Client: The target is an acyl carrier protein from Pseudomonas viridiflava: MDAEANREELTQEIIELFVSIIGFTPREAVSAQTNFIKDFDIIDDDLTCFMMQVKWRYKLNPDPGWQKIETIDEVVNLVMGKR
The starting nanobody, numbered sequentially along its chain, is: DVQLVESGGGLVQPGGSLRLSCAYSGSISSNNAIDWYRQAPGKERELVAGIIAMRNRYADSTNYADSVKGRFTISRDSAKNTVYLQMNSLKPEDTAVYYCNAAYFGRGGSYNYWGQGTQVTVSS

Computed backbone of the complex, before any changes:
């Protein structure tokens, strides 16, 4: 699905993807300000898996490049910048 | 640093097959993600197929672009540090330079490296 979505709709989509991929975080505990590391100690393999699913879901093309990403809102920025 | 070298490209007739290889080396995580992209003349680079090696999981996770599902298969040989893209039932629209990409997102640092590309031409 490649429809142009407003920021709020995109944020909810990314949160839902995050909850689905990670599997142990309650939906109500995740928001745009959620920090993967500080709030849930999500690192390395889980973060890479989530970020690759974002890449594929939103057809990020070209690749997203090098950056430090710690929050849901930063992922939203990444996707918004590529649309 | 990480190095990626693609090989296996060439000229093939429609309906033919090719097997691309992406050999990776250097300071790379055992749980890296390898994706194949392609870029046709005058078009943007696009995702083709991807594989994530998950050491703490039963099997690798794979993804495919809709345009190649059922025709292309991605696989990994960890002993050889190589990812393969088996391309069957090739069509003229598959003509492109194919690039592999290695990516990792983690606390100790993220990376995103590209190979030089290998040309695939599907034409009679």
């Amino acid at each position: 699905m490649d429809a142009e979505a407003n920021r709020e709709e995109l944020t909810q989509e990314i949160i839902e993807l995050f909850v689905s991929i990670i599997g142990f975080t309650p939906r109500e505990a995740v928001s745009a300000q959620t920090n993967f590391i500080k709030d849930f100690d999500i690192i390395d393999d889980d973060l890479t898996c989530f970020m690759m699913q974002v890449k594929w879901r939103y057809k990020l093309n070209p690749d997203p490049g090098w950056q430090k990403i710690e929050t849901i809102d930063e992922v939203v920025n990444l996707v918004m910048g590529k649309r | 640093d990480v190095q990626l070298v693609e090989s296996g490209g060439g000229l093939v007739q429609p309906g033919g097959s090719l097997r691309l290889s992406c050999a990776y080396s250097g300071s790379i995580s055992s749980n890296n993600a390898i994706d194949w992209y392609r870029q046709a003349p005058g078009k943007e680079r696009e995702l083709v197929a991807g594989i994530i090696a998950m050491r703490n999981r039963y099997a690798d996770s794979t993804n495919y672009a809709d345009s190649v599902k059922g025709r292309f298969t991605i696989s990994r040989d960890s002993a050889k540090n190589t990812v393969y893209l088996q391309m069957n039932s090739l069509k003229p629209e598959d003509t492109a330079v194919y690039y592999c990409n290695a990516a990792y997102f983690g606390r100790g640092g993220s990376y995103n490296y590209w190979g030089q590309g290998t040309q695939v031409t599907v034409s009679s």
Where does it sit?

Consultant: Along the target's helical stretch from Asp45 to Trp56 and the flanking loops, using all three CDRs and some framework. Every structure and change in binding here is computed, not measured.

Client: What happens with I52V and F105V in the nanobody?

Consultant: Predicted binding is about the same. Both smaller side chains lose target Met52, but Val52 in CDR2 still meets target Cys49. Val105 in CDR3 keeps target Leu47 and Met51, plus the backbone hydrogen bond to Thr48.

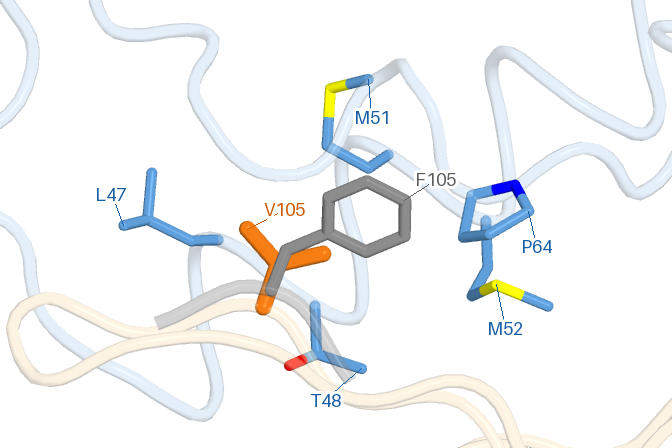
F105V beside target Leu47, Thr48, Met51 and Met52, with the old side chain gray, the new one orange and the target blue. These views use one predicted model apiece and draw its polar contacts as dashes; the text counts only contacts that most of the models share.

Client: And G50S, I52P, N56Q and Y104G?

Consultant: The modelled interaction gets weaker. Ser50 gains a hydrogen bond to target Trp56 and Gln56 reaches target Cys49. However, Pro52 gives up target Cys49 and Met52, and Gly104 loses the tyrosine's hold on target Asp44 and Thr48. Those losses may outweigh the gains.

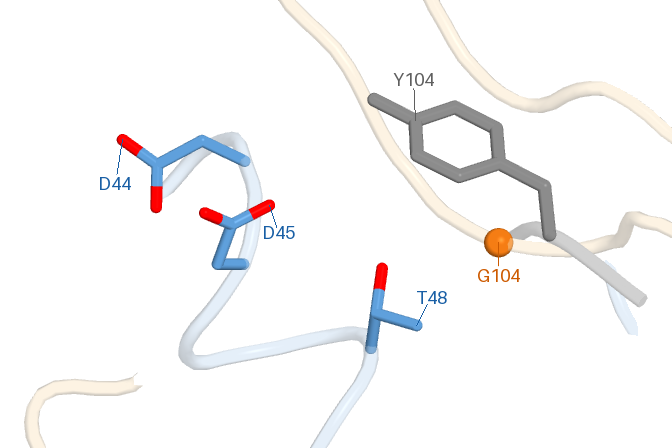
Y104G near target Asp44, Asp45 and Thr48.

Client: How about I52Y, F105A, S110V and N112Q?

Consultant: Predicted affinity hardly moves. Tyr52 trades target Met52 for Gln53, Val110 stays on target Trp66, and Gln112 switches from target Asp63 to Pro62. Ala105 loses both target methionines but retains the backbone bond to Thr48, suggesting the ring is dispensable.

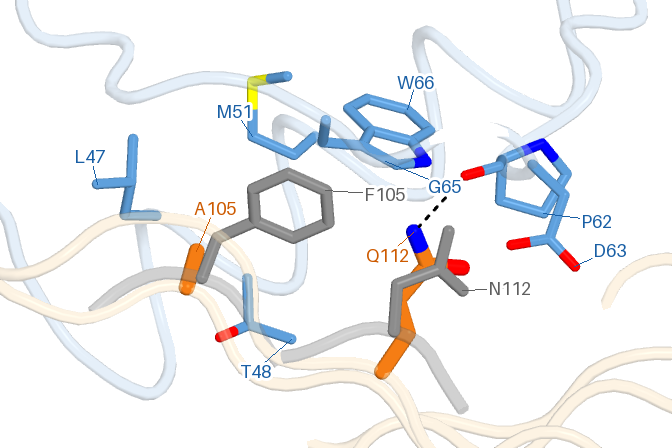
F105A and N112Q with target Leu47, Thr48, Pro62 and Asp63.

Client: N31G with F105V?

Consultant: Predicted binding holds level. Gly31 in CDR1 drops the hydrogen bond to target Asp45, while Val105 reaches target Trp66. A new salt bridge from binder Arg55 to target Asp46 may compensate.

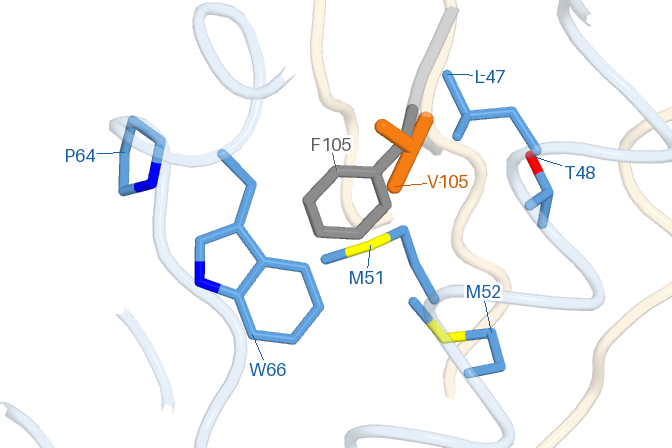
F105V among target Leu47, Met51 and Trp66.

Client: G106H and R107I?

Consultant: The modelled interaction is essentially unchanged. In CDR3, His106 hydrogen-bonds to target Asp44. Ile107 forfeits the salt bridge to target Asp41 but lies against Ile37 and Ile43, a patch suited to a nonpolar side chain.

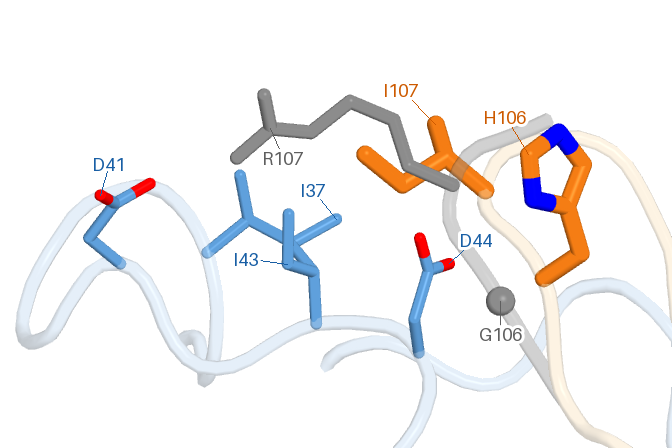
R107I and G106H by target Ile37, Asp41, Ile43 and Asp44.

Client: N56Y and F105V?

Consultant: This mutant is expected to bind about as well as the current lead, still the starting design. Tyr56 finds target Phe24, where asparagine only grazed target Asp45, and Val105 again exchanges target Met52 for Trp66. Binder Arg107 loses its salt bridge, perhaps offsetting the gains.

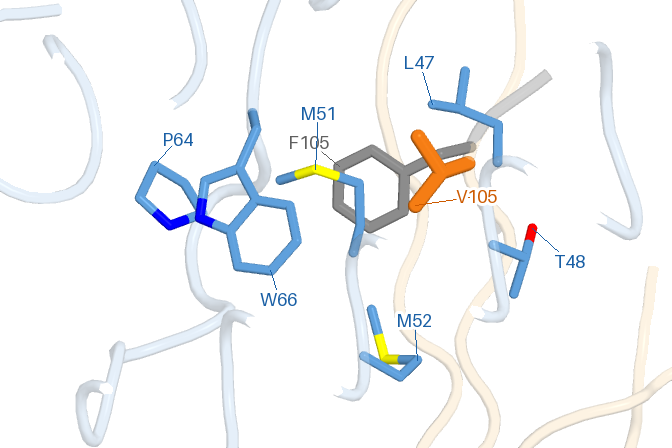
F105V against target Leu47, Thr48, Met51 and Trp66.

Client: What about N31G, R57K, R107G and S110T?

Consultant: Predicted affinity stays put. The pose shifts, and the old arginines' salt bridges to target Asp46 and Asp41 disappear. Thr110 bonds to target Gln67's backbone, while binder Ser29 and Asn32 take over target Asp45 from position 31. Neither bridge appears essential.

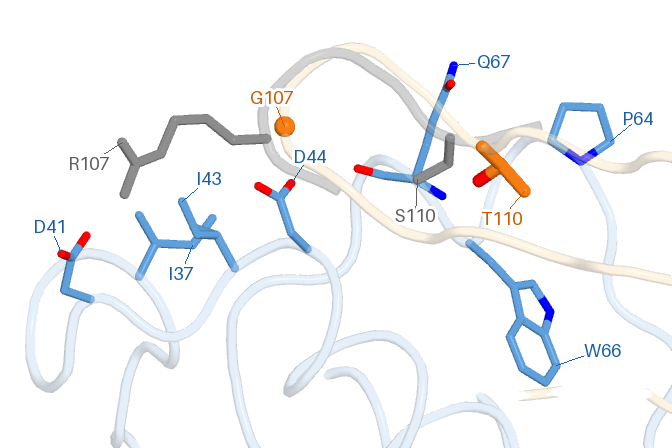
R107G and S110T near target Asp41, Ile43, Trp66 and Gln67.

Client: A33Q and G50T?

Consultant: Predicted binding is far weaker. No reliable pose emerges, so there are no new contacts to read. Binder Ala33 originally rests on target Met52 and Gly50 skims target Trp56, so larger side chains may not fit.

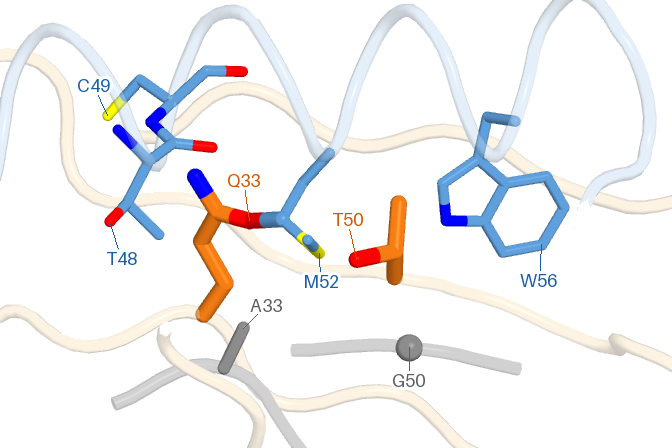
A33Q and G50T with target Met52 and Trp56.

Client: D35W, F105I, R107H and S110F?

Consultant: Predicted affinity falls. Ile105 and Phe110 both contact target Trp66, but His107 loses target Asp41 and Ile43. Trp35 lies on target Met52 and Trp56, sacrificing the aspartate's salt bridge to Lys55 and hydrogen bond to Trp56. Trading that polar pairing for bulk is a plausible cost.

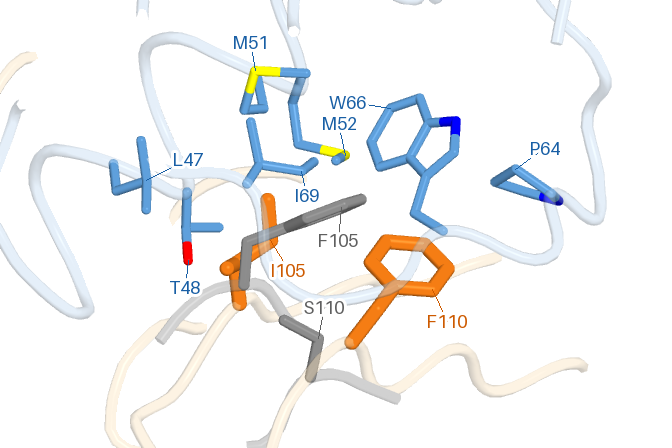
F105I and S110F around target Met51, Met52, Pro64 and Trp66.

Client: D35N, Y104R, F105D and N112W?

Consultant: There is no real change in predicted binding. Asn35 keeps the hydrogen bond to target Trp56, and Asp105 now supplies the salt bridge to target Lys55, possibly covering for the lost charge. Arg104 lets go of target Asp44, while Trp112 spreads over the target loop from Pro62 to Pro64.

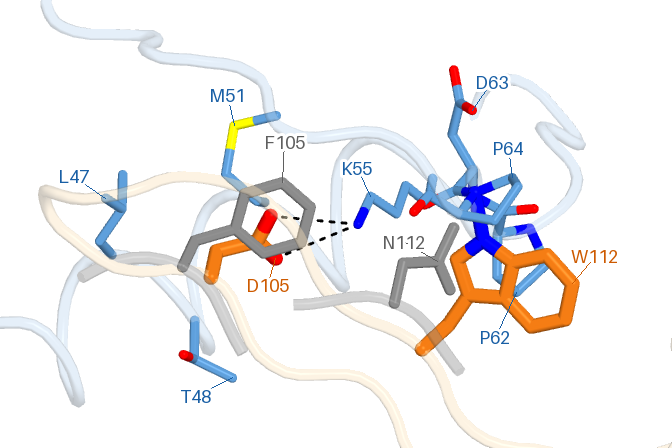
F105D and N112W beside target Lys55, Pro62, Asp63 and Pro64.

Client: G50Y and N112D?

Consultant: This is expected to be a weaker binder. Tyr50 gains target Gln53 and Trp56, but Asp112 loses the hydrogen bond to target Asp63. Repulsion between the aspartates could contribute, as could crowding at position 50.

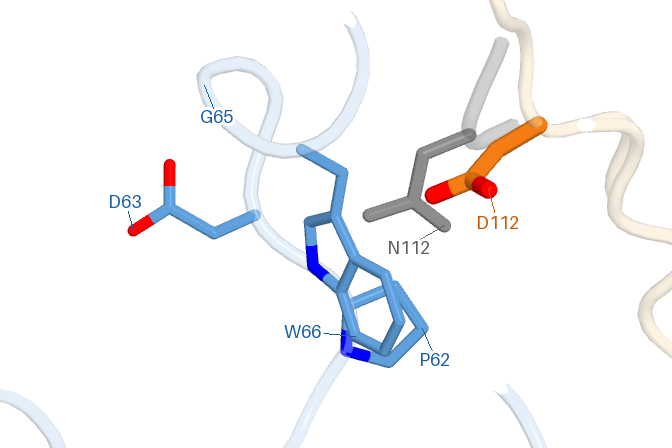
N112D near target Pro62 and Asp63.

Client: N56R, A103F, F105V and S110V?

Consultant: The modelled interaction gets stronger, and this mutant becomes the current lead. Where Ala103 met target Met52, Phe103 reaches Met51, Pro62 and Trp66. Val105 stays on target Leu47 and Met51, Val110 adds target Ile69, and Arg56 makes no lasting contact. Better coverage of this hydrophobic surface is the likely reason, though no replacement is isolated.

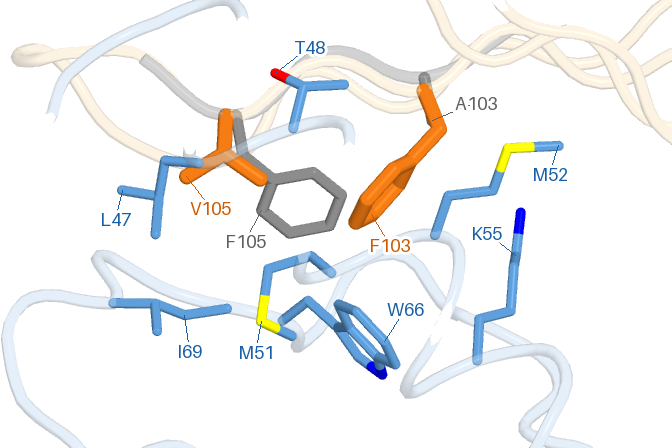
F105V and A103F with target Leu47, Met51 and Trp66.

Client: Building on that, N101W and R107Y?

Consultant: Predicted affinity is much the same. Trp101 exchanges a hydrogen bond to target Lys55 for packing against Met52, Lys55 and Pro62. Tyr107 covers target Ile43 as well as Ile37. The added bulk brings no evident benefit.

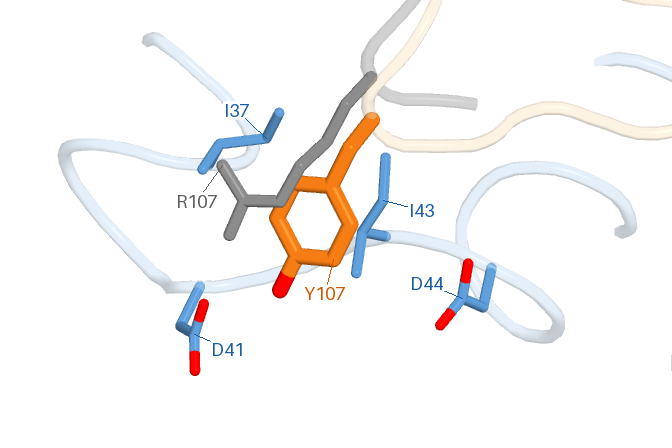
R107Y by target Ile37 and Ile43.

Client: M54N and G109T?

Consultant: Predicted affinity rises, so both replacements join the current lead. The side chains explain little: Asn54 loses target Cys49, and Thr109, like the glycine, only brushes the target. However, binder Arg107 and Gly108 gain backbone hydrogen bonds to target Ile43 and Ile69 respectively, so CDR3 may be better seated.

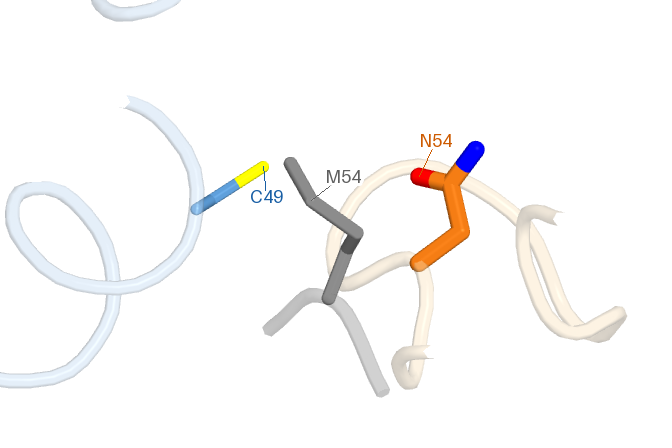
M54N beside target Cys49.

Client: N31L, F103K, R107V and N112P?

Consultant: The modelled interaction gets much weaker. The pose moves, Leu31 loses target Asp45, Val107 loses target Ile43, and Pro112 remains peripheral. Lys103 abandons target Met51 and Trp66 and brings positive charge near Lys55, probably a poor substitute for the ring.

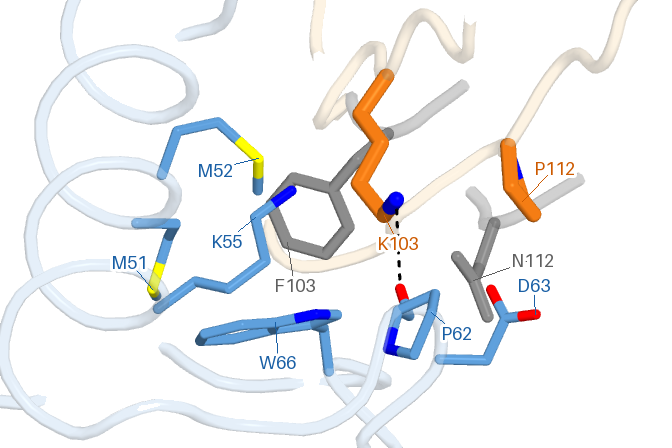
F103K and N112P with target Met51, Lys55, Asp63 and Trp66.

Client: A33H, D35Y, G108L and T109L?

Consultant: Predicted affinity falls sharply. In a displaced pose, His33 leaves target Met52 for Asp45 and Thr48, and Tyr35 loses target Lys55 and Trp56. Leu108 lacks the backbone bond to target Ile69, and both leucines merely graze Gln67. Several anchors go together, so the blame cannot be divided.

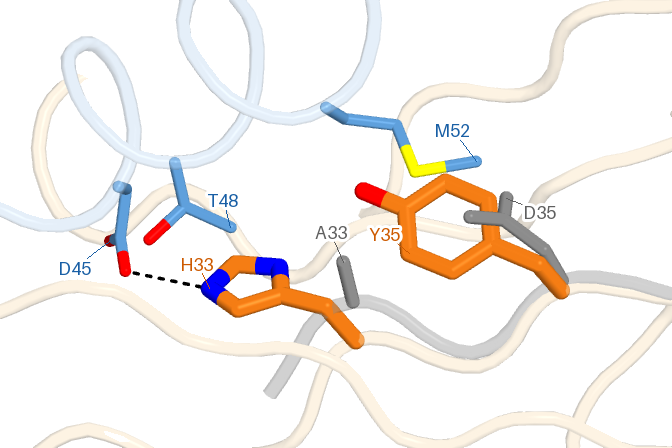
A33H and D35Y near target Asp45, Thr48 and Met52, with the old binder laid onto the new pose.

Client: I52V and A53P?

Consultant: Predicted binding is comparable to the current lead's. Val52 loses target Thr48 but keeps Cys49 and Met52, apparently enough packing. Pro53, like the alanine, contributes almost no contact.

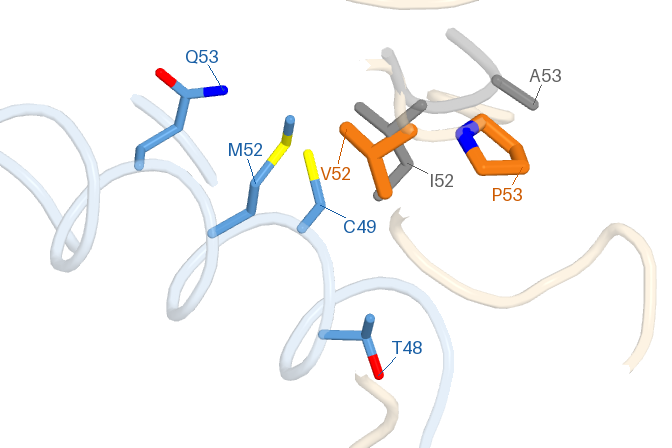
I52V and A53P by target Thr48, Cys49 and Met52.

Client: D35F, R55Y, F103Q and V105F?

Consultant: This mutant is expected to be a much weaker binder. Phe35 and Tyr55 keep packing but lose salt bridges, to target Lys55 and Asp45 respectively. Gln103 hydrogen-bonds to target Lys55 yet releases Met51 and Trp66. Phe105 covers both, evidently without making up the losses.

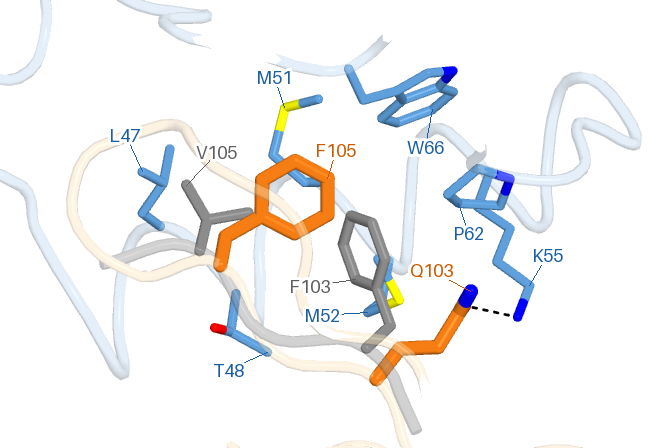
V105F and F103Q among target Met51, Met52, Lys55 and Trp66.

Client: Which design comes out best?

Consultant: The one carrying M54N, N56R, A103F, F105V, G109T and S110V. Its predicted binding is stronger than the starting design's, with moderate confidence in the interface.
Its sequence is: DVQLVESGGGLVQPGGSLRLSCAYSGSISSNNAIDWYRQAPGKERELVAGIIANRRRYADSTNYADSVKGRFTISRDSAKNTVYLQMNSLKPEDTAVYYCNAFYVGRGTVYNYWGQGTQVTVSS

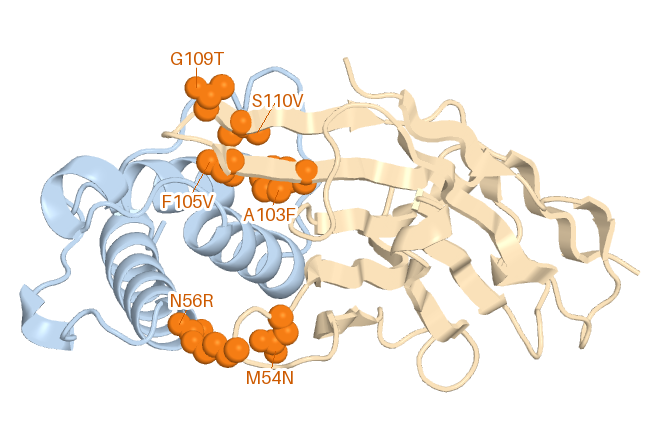
The final complex, with the target pale blue, the binder pale orange and side chains that differ from the start as orange spheres.

Client: So what does this target want?

Consultant: The predictions favor hydrophobic CDR3 side chains over target Leu47, Met51, Trp66 and Ile69: an aromatic ring at binder position 103, with valines at 105 and 110. They also favor backbone hydrogen bonds from binder 105, 107 and 108 to target Thr48, Ile43 and Ile69. Binder Asp35 suits target Lys55 and Trp56, and isoleucine or valine at 52 suits target Cys49 and Met52.

Avoid enlarging binder Ala33 or Gly50, putting an aromatic at 35, or swapping Phe103 for lysine or glutamine. Every mutant doing so has weaker predicted binding, although each carries other replacements too, so these remain inferences.